Fitting a nanobody to small nuclear ribonucleoprotein E

The chemical problem on small nuclear ribonucleoprotein E is how to cover an exposed hydrophobic patch, spread across a helix and a neighbouring strand, while satisfying the polar and charged groups around it. The binder was a nanobody, and each variant was compared with the template, the best design up to that point. All structures were predicted, and every effect on binding is a model's judgement of the interface rather than a measurement.

Target sequence: MASTKVQRIMTQPINLIFRFLQSKARIQIWLFEQKDLRIEGRITGFDEYMNLVLDEAEEVSIKKNTRKPLGRILLKGDNITLMMNTGK

Starting nanobody: QVQLVESGGGLVQAGDSLTLSCAASGRTSSIVAVGWFRQHPGKEREFVASIEFSSGSTYYADSVKGRFTISRDDVKNMVYLQMNSLKPEDTAVYYCAAISSYLRGGREKLRAYWGQGTQVTVSS

Structure prediction before any mutation:
């Protein structure tokens, strides 16, 4: 079920990182205390503080229904609330 | 604190096998997963394989599926990468990384620790 997958992802982030590295899935990342803007991209690496390297990253505004290309970024792990596979 | 040491690299011919080892020391009970990465000359590190300790689940990059196997010896705090049917394209520095979990203020935090790397060279 979709809700069960979301709960597992939120409670076991370690499984997420390696799983997404293997699958090269495009993921959507929800940010701490940010209700509108989300980040999408493909995880390609991480540093020792678990900041994530994302390729082909986009900033997604849910309210404006817009996307801004960001290219390759480093996203601080402490800002991540949720990660999910977009199915793309 | 976790320390990782890779070993087992070397020069081999195409078609040969090698086993890499990742030895963990320090606060090893905090480790929840180990992964292998490799770095080709002039390129960024890429994911190779990983094992999750609690579930035993393994994951492999498409380029190594069927040829590489990751395994764990919990008693010895060792993780192994068995590399069969090696190709020149597998030439790289191989790194292991351990992901530790700890609690701070009741919240789970993660930290990654990396080894120094071991060179694998596959000649044609």

Numbering is sequential along each chain, with no antibody scheme applied. At the start, the nanobody's framework and CDRs together covered target I14, F18, L21, F46 and M50, with salt bridges to target E48, R72 and D78 at the rim. Mutations always refer to the nanobody.

1. A112V enlarged a CDR3 alanine that lay against target F46 and E48 and shared a backbone-to-backbone hydrogen bond with E48. Predicted binding was weaker, and the model could not place the variant reliably. With the main chains so close, there was probably little room for a branched side chain.

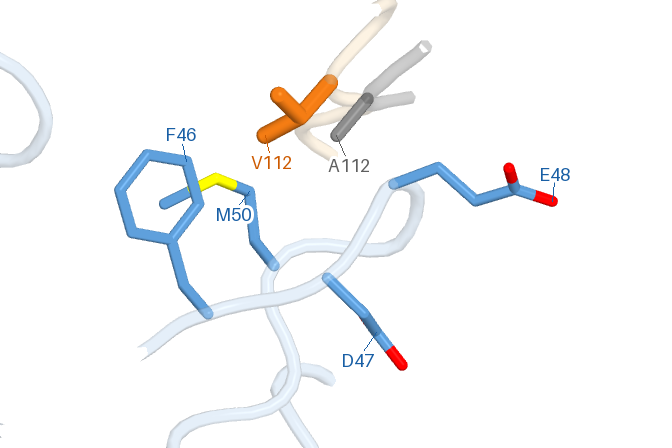
A112V near target F46, E48 and M50, with the old side chain in gray, the new one in orange and target residues in blue. Here and below, any dashes link polar atoms that lie close in one sampled model; some don't hold up in repeat predictions, and the text doesn't count them.

2. S50D put a carboxylate in CDR2, where serine had touched target F18. The variant was less likely to bind, by the model, and had no dependable pose. A larger, charged group would plausibly be both crowded and poorly solvated against that ring.

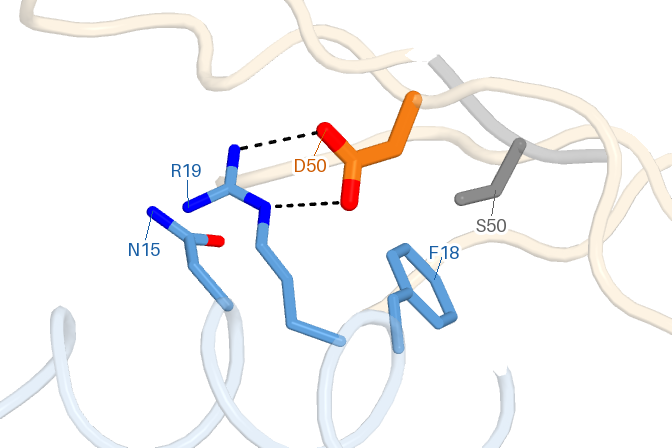
S50D beside target N15, F18 and R19.

3. I99V trimmed a carbon from a CDR3 residue in contact with target I14, F18, F46 and M50. Predicted binding was stronger, and this became the template. Valine kept I14 and M50 but no longer reached the aromatic rings in this structure, so the gain may have come from an easier fit in a tight space.

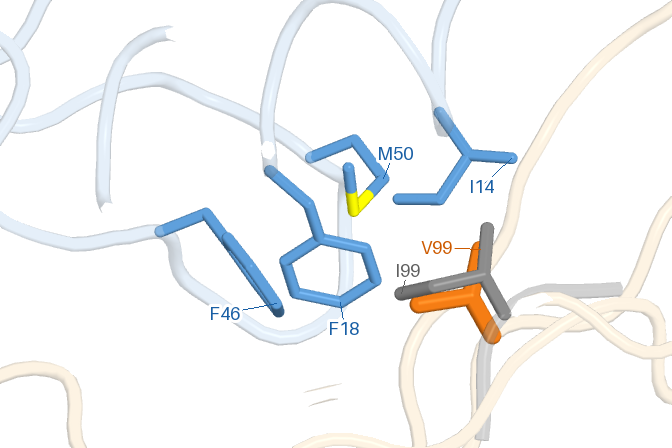
I99V among target I14, F18, F46 and M50.

4. S50Y and L110V replaced the serine next to target F18 and a CDR3 leucine resting on target M50. Predicted binding was much weaker, with no trustworthy placement. Tyrosine could have crowded F18, and valine could have fitted poorly against M50, but the effects could not be separated.

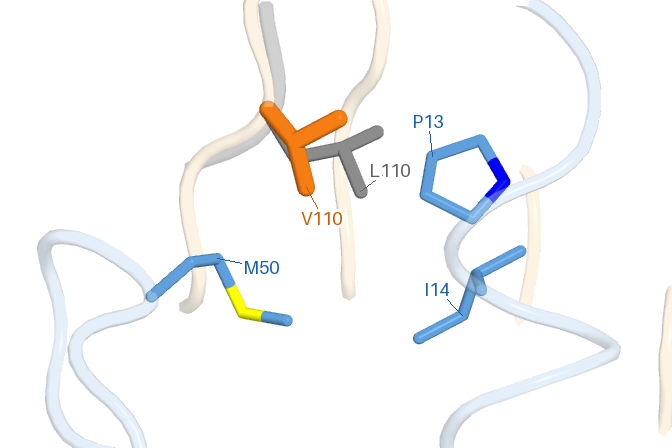
L110V near target P13, I14 and M50, with the variant overlaid on the template's pose.

5. K109R and A112L changed the CDR3 lysine that formed a salt bridge with target D78 and the alanine against target F46 and E48. By the model, the variant was far less likely to bind, and its pose was uncertain. Arginine kept the charge, and the earlier valine result made bulk at 112 the likelier cause, though neither mutation was tested alone.

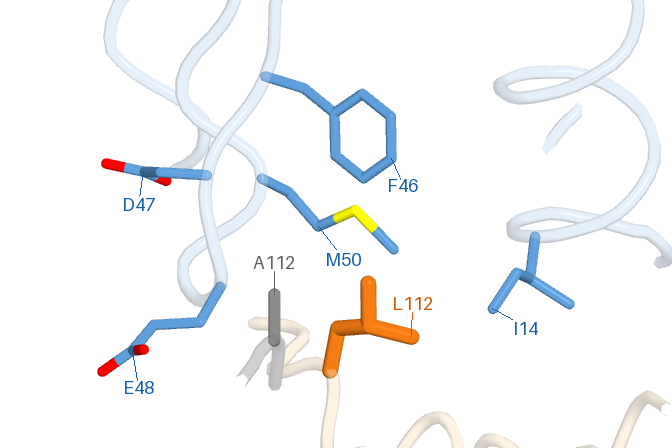
A112L beside target F46, D47, E48 and M50.

6. A33G and V99L removed a CDR1 methyl touching target I14 and F18 and lengthened the valine on target I14 and M50. Predicted binding fell sharply, and no reliable complex emerged. Glycine may have left a gap or loosened CDR1, while leucine may have overfilled the space that valine suited.

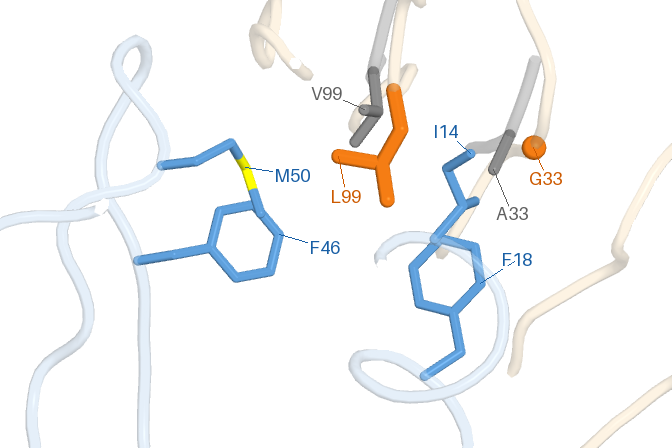
V99L and A33G around target I14, F18, F46 and M50.

7. R111W replaced a CDR3 arginine that, in this template, hydrogen-bonded to the backbone of target E48 and lay against Y49. The model found binding much less likely and could not settle on a pose. A rigid indole probably could not reproduce the reach and hydrogen bonding of arginine at this acidic edge.

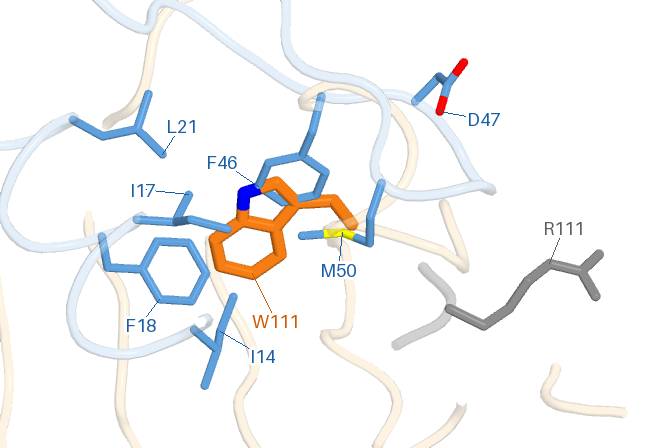
R111W overlaid on the template's pose, with target I14, F18, F46, D47 and M50.

8. L110T put a short, polar, β-branched residue in place of the leucine on target M50. Predicted binding was far weaker, again without a credible pose. Lost hydrophobic contact or a disturbed CDR3 conformation could have been responsible, at least in this template.

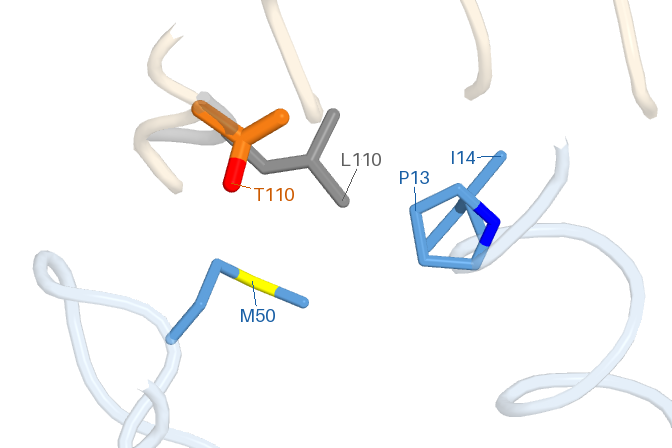
L110T near target P13, I14 and M50, superimposed on the template's pose.

9. S50G removed the side chain that touched target F18. Predicted binding was much stronger, and the variant became the template. Glycine only grazed F18, and framework F37 lost its contact with that ring, but framework Y60 gained a backbone hydrogen bond to target Q22, which nanobody K65 now also touched. Making room for F18 apparently let the helix settle differently, consistent with the losses seen with larger residues here.

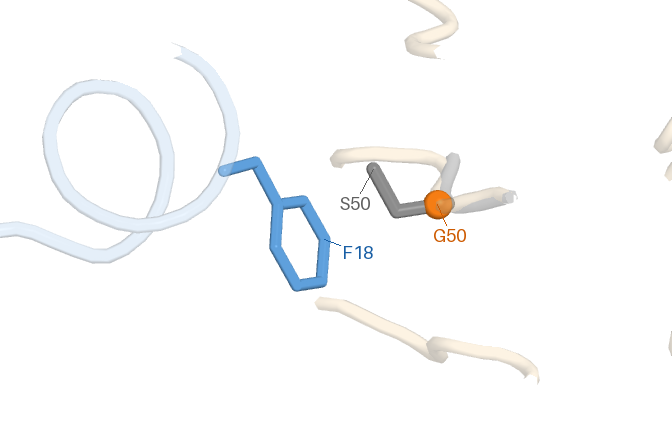
S50G next to target F18.

10. V32T introduced a hydroxyl at a CDR1 position that only brushed target I14. Predicted binding was essentially unchanged, and the template kept valine. Threonine made the same marginal contact, as might be expected from a similar shape at the edge of the interface.

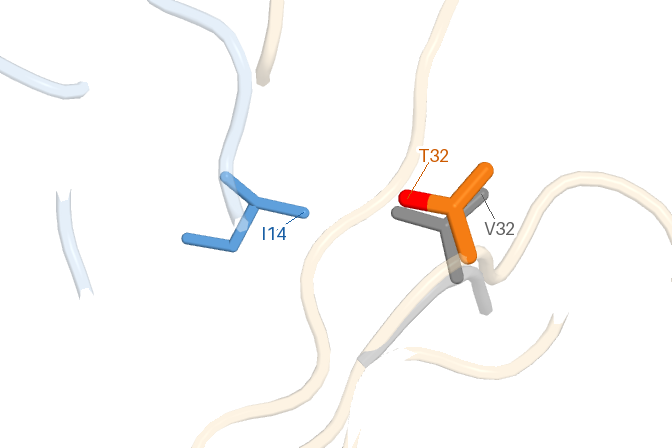
V32T near target I14.

11. Y59N and G106E altered a CDR2 tyrosine lying across target F18, R19 and Q22, and a CDR3 glycine with no persistent target contact. The variant was much less likely to bind, by the model. Asparagine kept F18 and hydrogen-bonded to target N15, while E106 made no lasting contact. Nanobody D62 gained a hydrogen bond to Q22, but the Y60 bond was lost, as was contact between nanobody A97 and target F46. Removing the ring was a plausible cause, although replacing the glycine could also have strained CDR3.

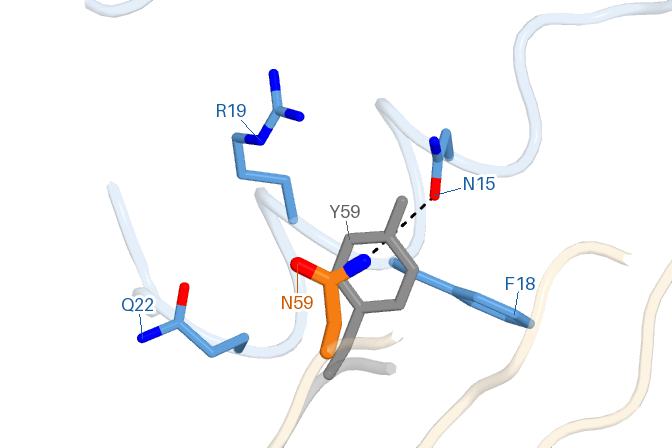
Y59N beside target N15, F18, R19 and Q22.

12. Y59V exchanged the same tyrosine, on target F18, R19 and Q22, for a small hydrophobic residue. Predicted binding weakened. Valine still touched those residues and D62 again bonded to Q22, but Y60 and K65 lost Q22, and A97 lost F46. A broad ring may have been needed to seat the helix against the rest of the nanobody.

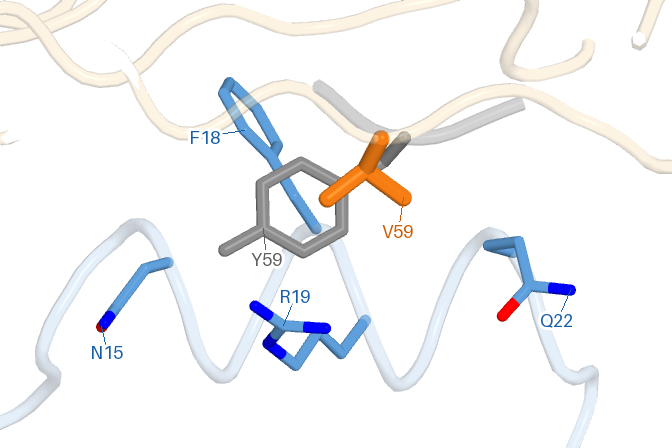
Y59V with target N15, F18, R19 and Q22.

13. E108F made an aromatic residue of a CDR3 glutamate that touched target M10. By the model, binding became less likely. Phenylalanine also touched M10, and nanobody Y59 gained a hydrogen bond to target N15, while A97 lost target F46. These small shifts did not clearly explain the result.

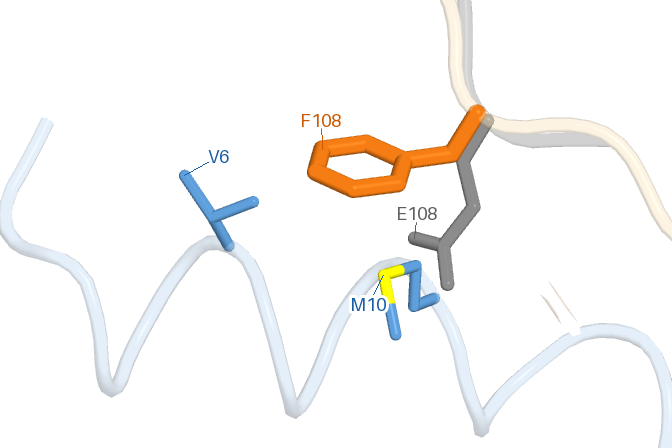
E108F near target V6 and M10, with the template overlaid on the new pose.

14. R107L removed a positive charge from a CDR3 position without stable target contact. Predicted binding stayed about level, so the template retained arginine. Leucine did not engage the target either, suggesting that this side chain mostly faced solvent.

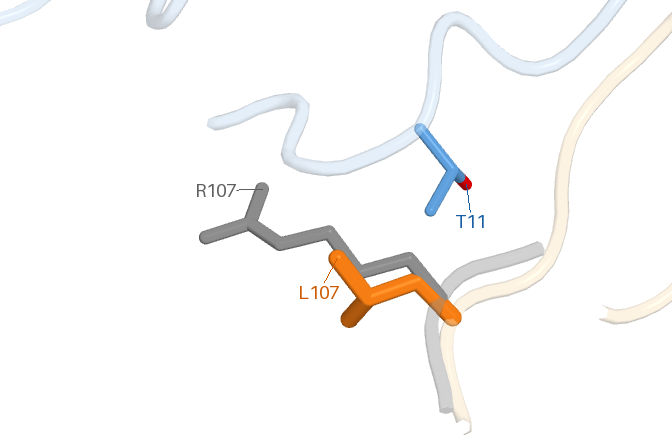
R107L in the vicinity of target T11.

15. Y59K put a flexible cation in place of the ring over target F18, R19 and Q22. Predicted binding was much weaker. Lysine reached the same residues, though nanobody K65 lost Q22. It offered no flat surface and brought a positive charge close to R19, which may explain why it fared worse than valine.

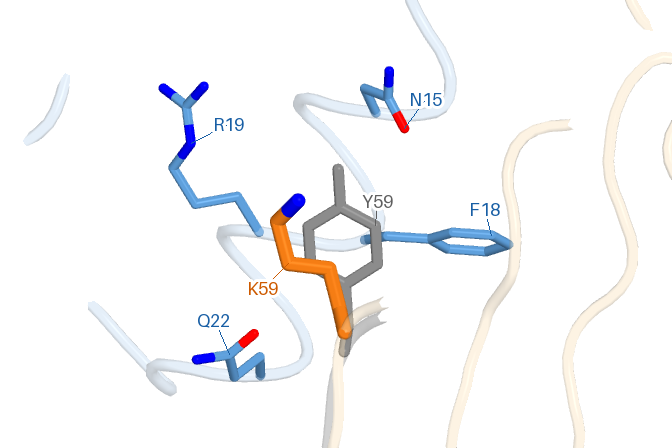
Y59K against target N15, F18, R19 and Q22.

16. Y59F and L110D took the hydroxyl off that tyrosine and put a charge in place of the leucine, which now touched target M10, I14 and M50. The model judged binding about as likely as before, and neither mutation was kept. Phenylalanine preserved the tyrosine's contacts and added N15, while aspartate retained only M50. Unless the effects cancelled, the ring mattered more than its hydroxyl, and leucine at 110 was dispensable here. The earlier loss with threonine may therefore have reflected β-branching or a less forgiving template.

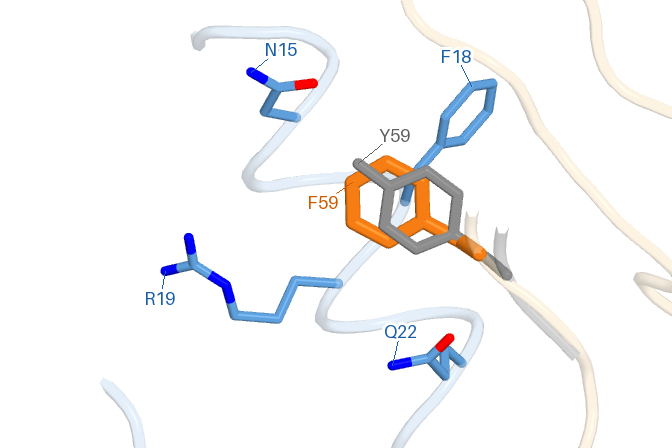
Y59F alongside target N15, F18, R19 and Q22.

17. V99K and L110F changed the valine, by now against target I14 and F46, and the leucine on target M10, I14 and M50. Predicted binding dropped steeply, and the pose could not be trusted. Burying a long, charged lysine in the hydrophobic centre was probably costly, but crowding by phenylalanine could have contributed.

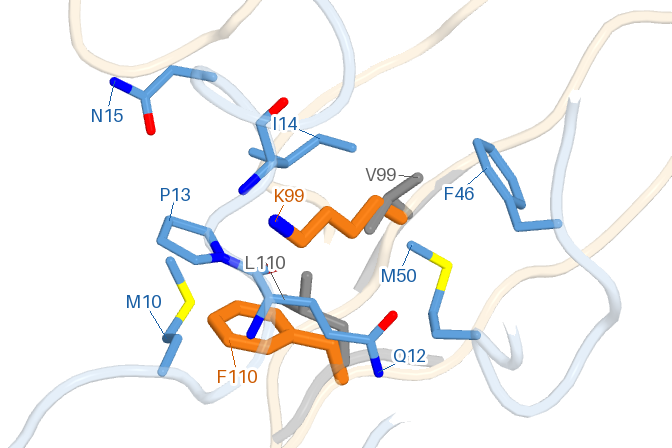
L110F and V99K overlaid on the template's pose, among target M10, I14, F46 and M50.

18. V32T and G35A changed two CDR1 residues that had only skimmed target I14 and F18, respectively. The variant was more likely to bind, by the model, and both mutations entered the template. The new alanine methyl sat against F18, while T32 had no lasting contact. In the framework, F37 gained target G45 and F47 lost target F18. Since V32T alone had been neutral, G35A probably supplied the gain by filling a small gap beside the ring.

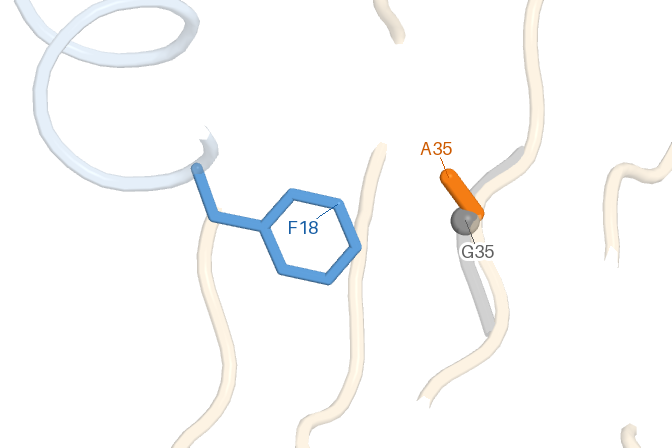
G35A beside target F18.

19. L110A and R111Y shortened the leucine, now on target Q12 and M50, and replaced the arginine hydrogen-bonded to the backbone of target E48. Predicted binding was weaker. Alanine kept only M50, and tyrosine lay against E48 and Y49 without that hydrogen bond. The loss at 111 echoed the tryptophan result, though the smaller residue at 110 may have shared responsibility.

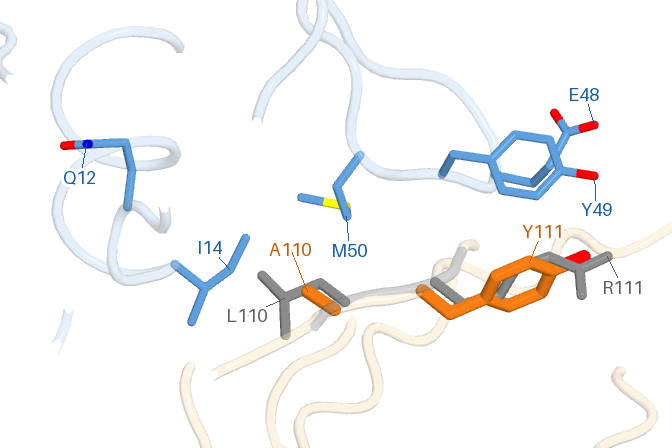
L110A and R111Y near target Q12, I14, E48, Y49 and M50.

The best design overall was variant 18, carrying V32T, G35A, S50G and I99V. Its predicted binding was much stronger than that of the starting nanobody, and its interface was modelled with confidence.

Final nanobody: QVQLVESGGGLVQAGDSLTLSCAASGRTSSITAVAWFRQHPGKEREFVAGIEFSSGSTYYADSVKGRFTISRDDVKNMVYLQMNSLKPEDTAVYYCAAVSSYLRGGREKLRAYWGQGTQVTVSS

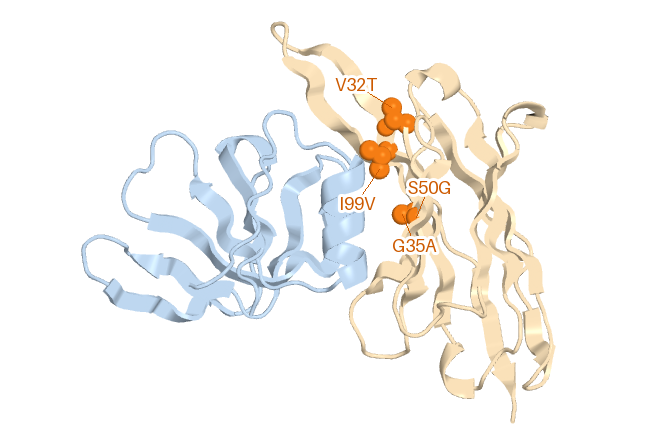
The whole final complex, with the target in pale blue, the nanobody in pale orange and side chains that differ from the start as orange spheres.

The predictions favored small, closely fitted residues against the target's hydrophobic centre. Around target F18, that meant glycine at nanobody position 50 and alanine at 35, with A33 retained. Valine suited 99, among target I14, F46 and M50, and alanine suited 112, where the backbone paired with target E48. Framework F37, F47 and W114 completed the cover over target L21 and F46.

Toward the rim, the model preferred an aromatic ring at 59 across target F18, R19 and Q22, and arginine at 111 for the E48 backbone. The K109 salt bridge to target D78 remained, though it was never tested alone. Positions 32 and 107 tolerated the mutations tried, and 110 gave mixed results, with leucine the safest choice. The predictions argued against added bulk at 50, 99 or 112, charge in the hydrophobic centre, loss of the ring at 59, and aromatic residues at 108 or 111.